# Fitting a nanobody to a Bacteroidales thioredoxin

This site on a Bacteroidales thioredoxin poses a mixed chemical problem: oily side chains lie among charged ones, beside a strand and loops whose backbones need hydrogen-bond partners. A nanobody must make up for the water it displaces from those polar groups. All structures and binding effects here are computed, not measured.

Target: MPVIHLSEKEFSEKVVNIETISSQWKYKGDKPALIDFFATWCGPCKALSPILEELAEEYKDRIYIYKIDVDKEEKLSEIFGIRTVPTLLFSPLKGDPYMTSGVIPKHELKKKIEEILLK

Starting binder: ELQLVESGGGLVQAGGSLTVSCAASGRTLSDHVMGWSRQAPGKERELVAGIVSERFAKYADSVKGRFTISRDNAKNTLYLQMNSLKPEDTAMYYCAAQDLFTWSISDLDNYDYWGQGTQVTVSG

Here is the predicted structure of the unmutated complex.
């Protein structure tokens, strides 16, 4: 699966209903998701983008990889308290999401995918 | 450095309501995943509620529908509104915050900063 850009409406359809998120994280997808909150002005985000494309191919059929432009999707940024880009959100099939911000090496990102999403 | 001070605890009748507060200093509260935990006599500390934003919070099943976590960024203060209180809610209530880099809202081991607590006692 390619890396897919999400709007607020697509996020509510594919990930979680943002109107009920304060009650519970009820992930809607049939595979775990990795979500990248990014900005077009962000240098580290640009460096991360090709890594996510590589991972989307490597993990095709096992996870979804989404991107959210924080400048275009201000409501999502507010809901998740995004103060730093890039910020990665890991949504397993069941349970709470896990978030990490800042730059992490590809090998560490793969480790978190395996431990959080594919465990 | 982030410092947390709880207040507002006290004695309340069963069925009553109480709000506890947590004043933060040293850093802006909105930069952190925040939570309330409690520890009753003879029991392990448990997470009661956690909050990332006003629209993203989680509650323990035992308090869901009765307790509300919120924050006031202008006052740099975290709140826990407790309604329909039961004797089982009697505990020391602690405010907690996670580091900015990594979080999981439900895992107490990810909370790096803790207050000294405020006692809530529910009688009757």

Numbering is sequential along each chain and follows no antibody scheme. Each round alters the reference, the best binder so far.

## Round 1: S53N

Q: Is predicted binding lower or higher after S53N?

A: Lower. In the binder's CDR2 loop, Ser53 rests against target Ile79 and hydrogen-bonds to its backbone. Asparagine may be too long for that fit, but the variant cannot be placed reliably.

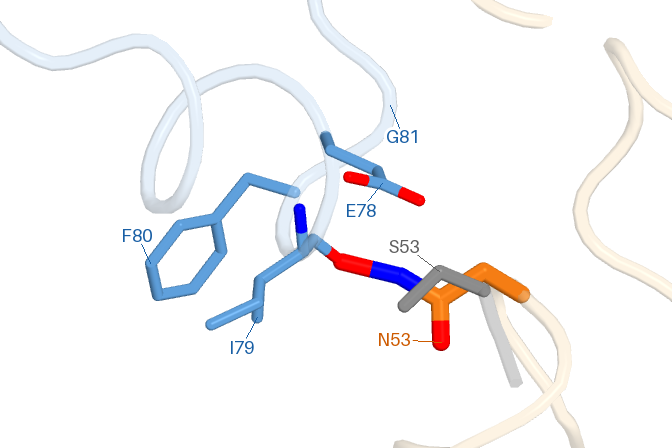
S53N near target Ile79 and Phe80, with the old side chain gray, the new one orange and target residues blue. Here and below, any dashes link polar atoms that lie close in one sampled model; the discussion ignores those that don't recur across predictions.

## Round 2: V52N

Q: Which direction does modelled binding move with V52N?

A: Sharply downward. CDR2's Val52 lies against target Phe80. No dependable pose emerges for asparagine, whose polar amide presumably suits this oily spot poorly.

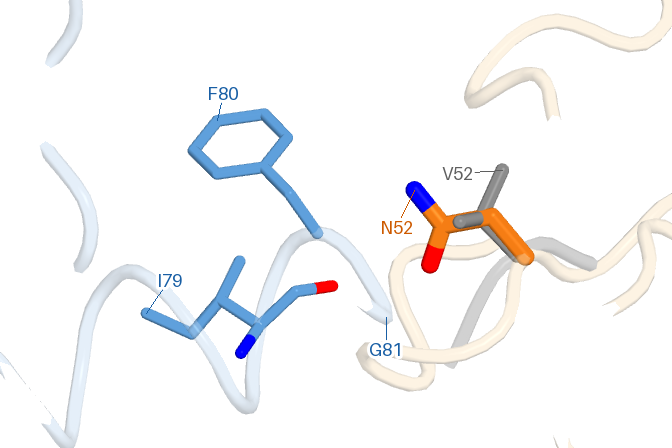
V52N, overlaid on the earlier pose, near target Ile79 and Phe80.

## Round 3: S104R

Q: Would you keep the S104R variant or drop it?

A: Keep it; predicted binding improves, making it the reference. In CDR3, Ser104 only grazes target Pro97 and Tyr98, whereas arginine settles against Tyr98. Its longer reach probably helps, though contacts also shift elsewhere.

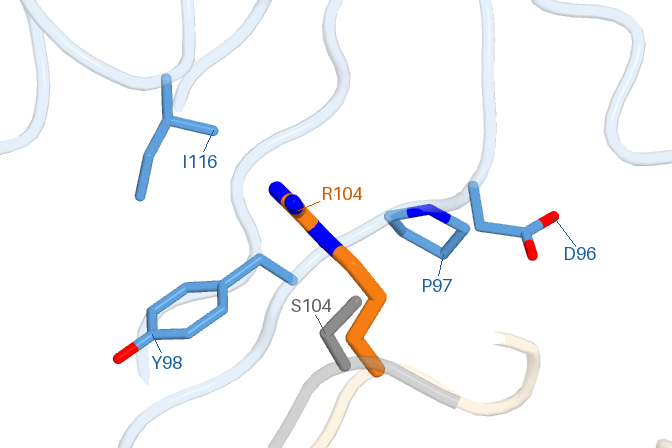
S104R near target Asp96, Pro97 and Tyr98.

## Round 4: R104Y

Q: How does R104Y stack up against the reference on computed binding?

A: Far behind it. Binder Arg104 lies against target Tyr98, while the tyrosine variant finds no convincing placement. A rigid, neutral ring may be unable to mimic a flexible, charged chain.

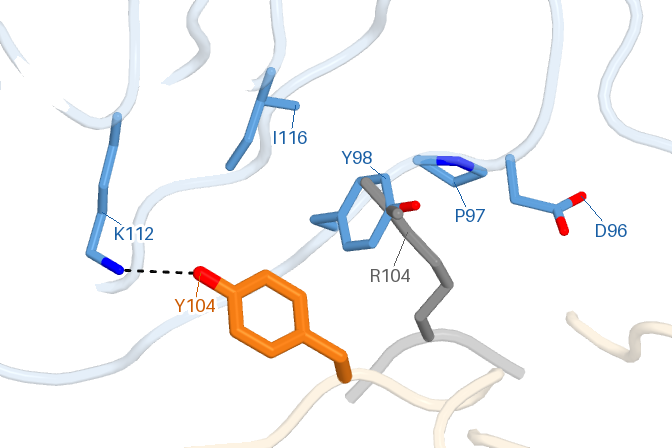
R104Y near target Asp96 and Tyr98.

## Round 5: I105V

Q: Is expected binding lower or higher after I105V?

A: Much lower. CDR3's Ile105 merely brushes target Asp96, yet shortening it leaves no trustworthy pose. The contacts do not explain so large a loss.

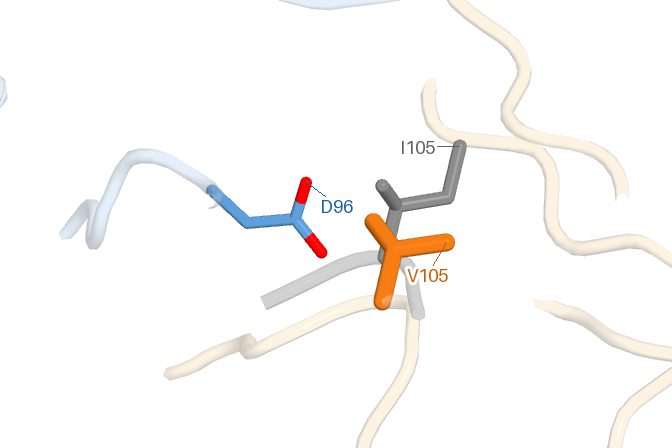
I105V near target Asp96.

## Round 6: F101D

Q: Which way does predicted binding move with F101D?

A: Strongly upward, and this becomes the reference. CDR3's Asp101 keeps phenylalanine's backbone pairing with target Ser101 and adds further hydrogen bonding there. Binder Leu100, Thr102 and Arg104 gain contacts with target Arg83, Thr100 and Asp96, respectively. Replacing a ring that lacks a packing partner with a water-friendly group plausibly helps the loop settle.

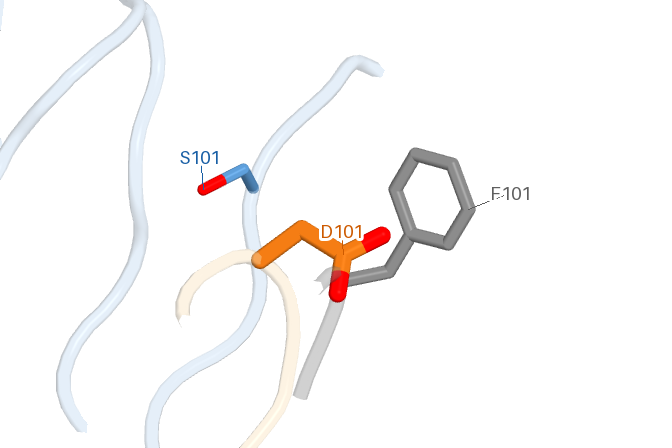
F101D near target Ser101.

## Round 7: Y59D, R104K, I105L

Q: Would you keep or drop Y59D, R104K and I105L together?

A: Drop them; modelled binding suffers. Lysine preserves arginine's contact with target Tyr98 but loses its hydrogen bond to the Asp96 backbone. CDR2's position 59 gives up a faint touch on target Ser22, and binder position 105 remains marginal. No single substitution can be blamed.

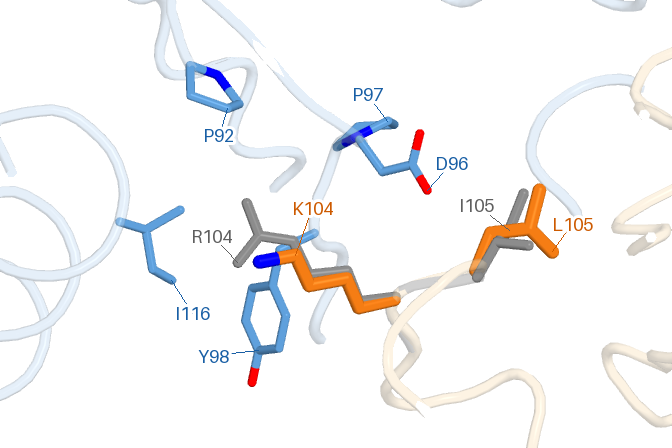
R104K and I105L near target Asp96, Pro97 and Tyr98.

## Round 8: S53T, K58L, N110R

Q: How does the S53T, K58L, N110R variant compare on predicted binding?

A: Ahead, so all three carry forward. Threonine retains serine's hydrogen bond and packing with target Ile79. CDR2's Leu58 trades lysine's salt bridge to target Asp96 for broader packing across Gln24, Trp25 and Asp96. CDR3's position 110 still only skims target Tyr98. The added packing may matter, but its effect is not isolated.

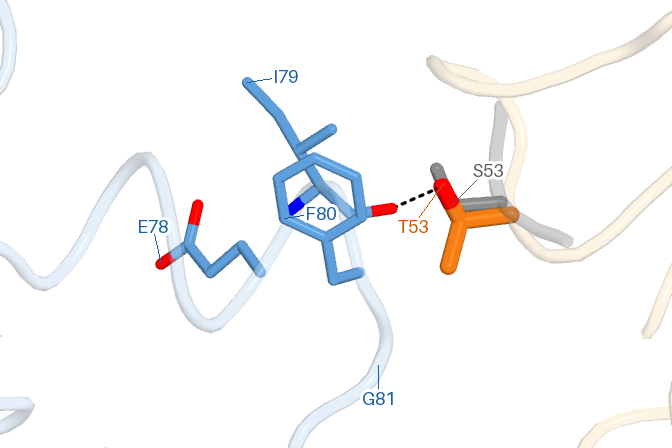
S53T near target Ile79 and Phe80.

## Round 9: V52S, R55L, D109G

Q: Is computed binding lower or higher after V52S, R55L and D109G?

A: Far lower. In the reference, Val52 grazes target Phe80, CDR2's Arg55 meets target Ile79 and the Ser22 backbone, and CDR3's Asp109 has no lasting target contact. Without a reliable pose for the variant, the cause stays open.

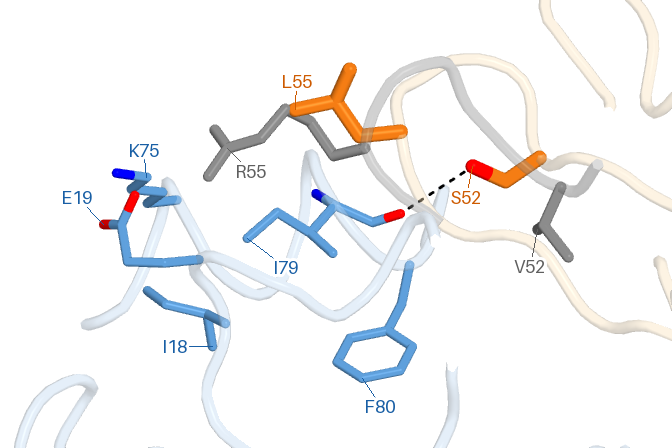
R55L and V52S near target Lys75, Ile79 and Phe80.

## Round 10: R55G, S106G, R110Y

Q: Where does expected binding move with R55G, S106G and R110Y?

A: Steeply downward. Binder Gly55 loses backbone pairing with target Ser22 and most contact with Ile79, while CDR3's Gly106 lacks serine's side-chain hydrogen bond to target Asp96. Binder Tyr110 gains packing against target Tyr98, apparently too little to compensate. The glycines may also loosen both loops.

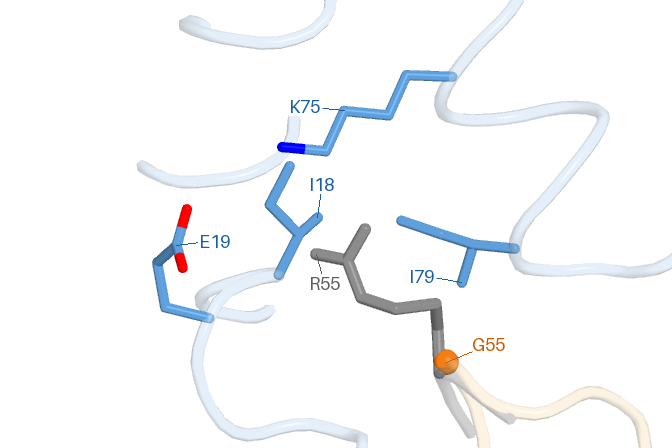
R55G near target Lys75 and Ile79.

## Round 11: W103V

Q: Would you keep or drop W103V?

A: Drop it; predicted binding suffers badly. Like tryptophan, valine at this CDR3 position meets target Met99 through backbone pairing and packing. However, neighboring binder Arg104 loses packing against target Asp96 and Pro97, suggesting that the large ring supports the loop's arrangement.

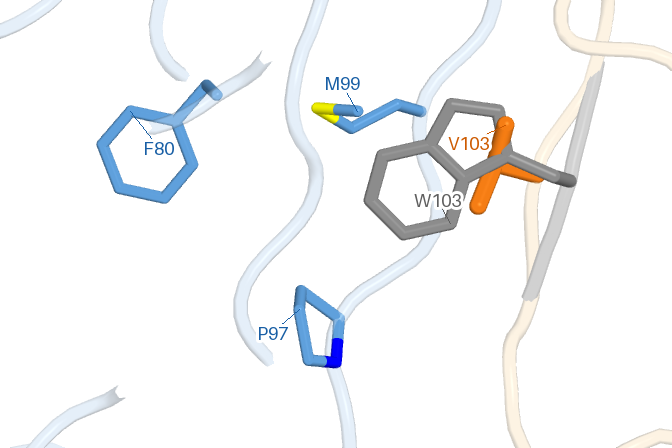
W103V near target Phe80, Pro97 and Met99.

## Round 12: R55S, F56V, T102S

Q: How do R55S, F56V and T102S together stack up on modelled binding?

A: Roughly level, so the reference stays. Binder Ser55 keeps the contacts with target Ser22 and Ile79 while removing a positive charge near target Lys75. Binder Val56 loses phenylalanine's reach to target Trp25 and Pro97, and T102S shifts a hydrogen bond from target Thr100 to Tyr98. Gains and losses may cancel.

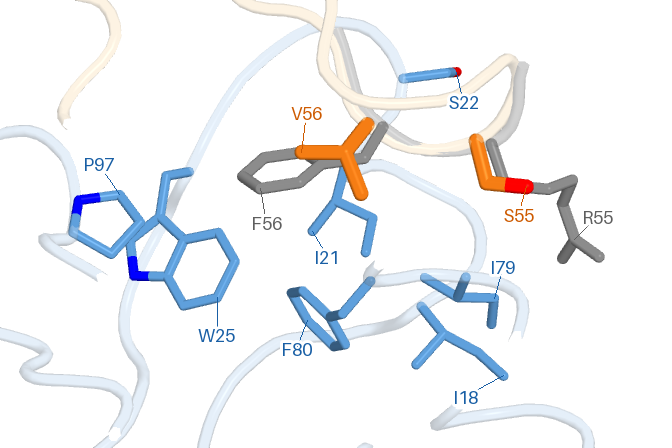
F56V and R55S near target Ser22, Trp25 and Ile79.

## Round 13: V52F, R55I, S106N

Q: Is predicted binding lower or higher after V52F, R55I and S106N?

A: Much lower. The replaced residues sit by target Phe80, Ile79 and Asp96, respectively. Added bulk or branching could crowd these spots, but the variant's position is too uncertain to tell.

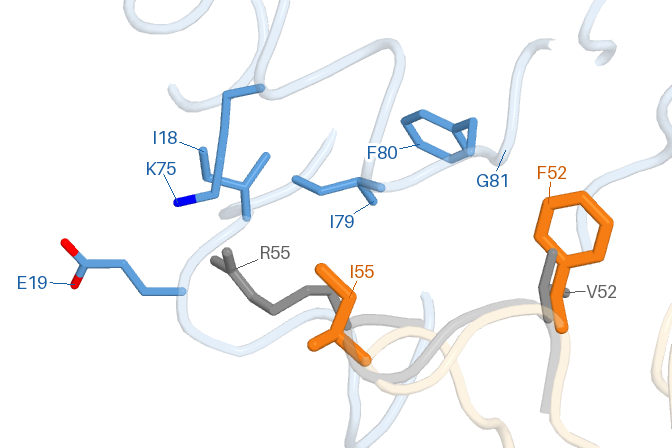
R55I and V52F near target Ile79 and Phe80.

## Round 14: R104N

Q: Which direction does computed binding take with R104N?

A: Downward. In this reference, Arg104 lies along target Asp96, Pro97 and Tyr98 and forms a salt bridge with Asp96. Asparagine keeps the Tyr98 contact and hydrogen-bonds to the Pro97 backbone, but the bridge disappears, as do backbone hydrogen bonds from binder Ile105 and Ser106 to Asp96. Length and charge both probably count.

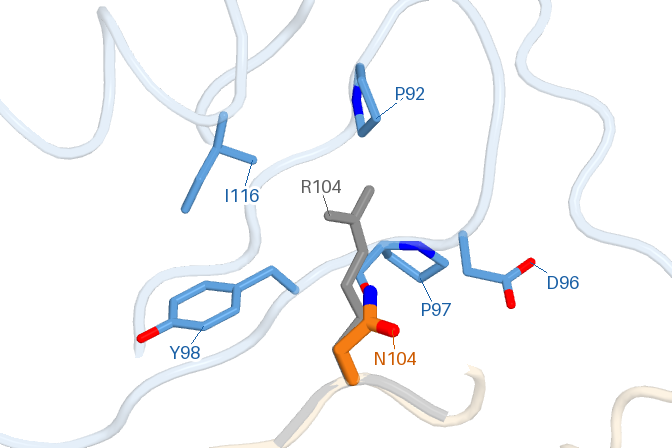
R104N near target Asp96, Pro97 and Tyr98.

## Round 15: A57H

Q: Would you keep or drop A57H?

A: Either way; predicted binding hardly shifts, and the reference stays. CDR2's Ala57 pairs with the target backbone at Ile21, Ser23 and Gln24. Histidine retains the Ser23 pairing and engages target Ser22, seemingly an even trade.

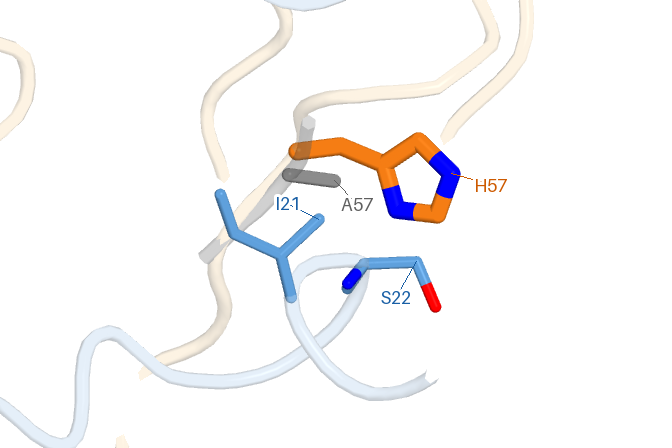
A57H near target Ile21 and Ser22.

## What the target wants

The best design comes from round 8, carries S53T, K58L, F101D, S104R and N110R, and is predicted to bind far better than the start.

Final binder: ELQLVESGGGLVQAGGSLTVSCAASGRTLSDHVMGWSRQAPGKERELVAGIVTERFALYADSVKGRFTISRDNAKNTLYLQMNSLKPEDTAMYYCAAQDLDTWRISDLDRYDYWGQGTQVTVSG

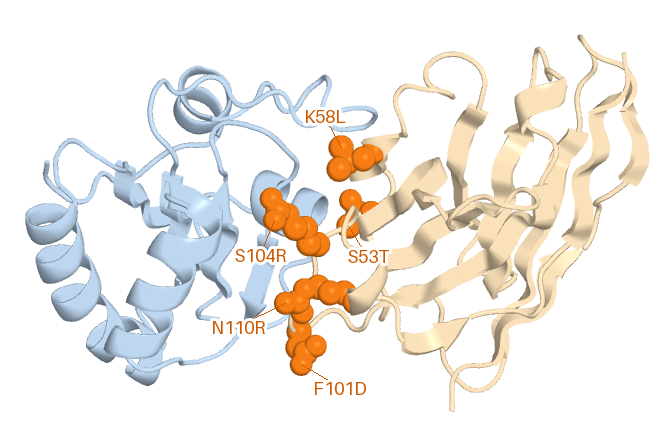
The final complex, with the target pale blue, the binder pale orange and side chains that differ from the start as orange spheres.

In CDR3, the predictions favor backbone pairing with target Met99 and Ser101, using aspartate at binder position 101 and bulky tryptophan at 103. Around target Asp96, they favor long, positive Arg104, accompanied by Ile105 and the hydroxyl of Ser106.

In CDR2, the favored design covers target Trp25, Ile79 and Phe80 with nonpolar Val52, Phe56 and Leu58 and a small hydroxyl side chain at 53. CDR1's Asp31 adds a salt bridge to target Arg83, though its value is untested.

The predictions argue against asparagine at binder positions 52, 53 or 104, tyrosine at 104 and valine at 103 or 105, and less certainly against glycines at 55 and 106.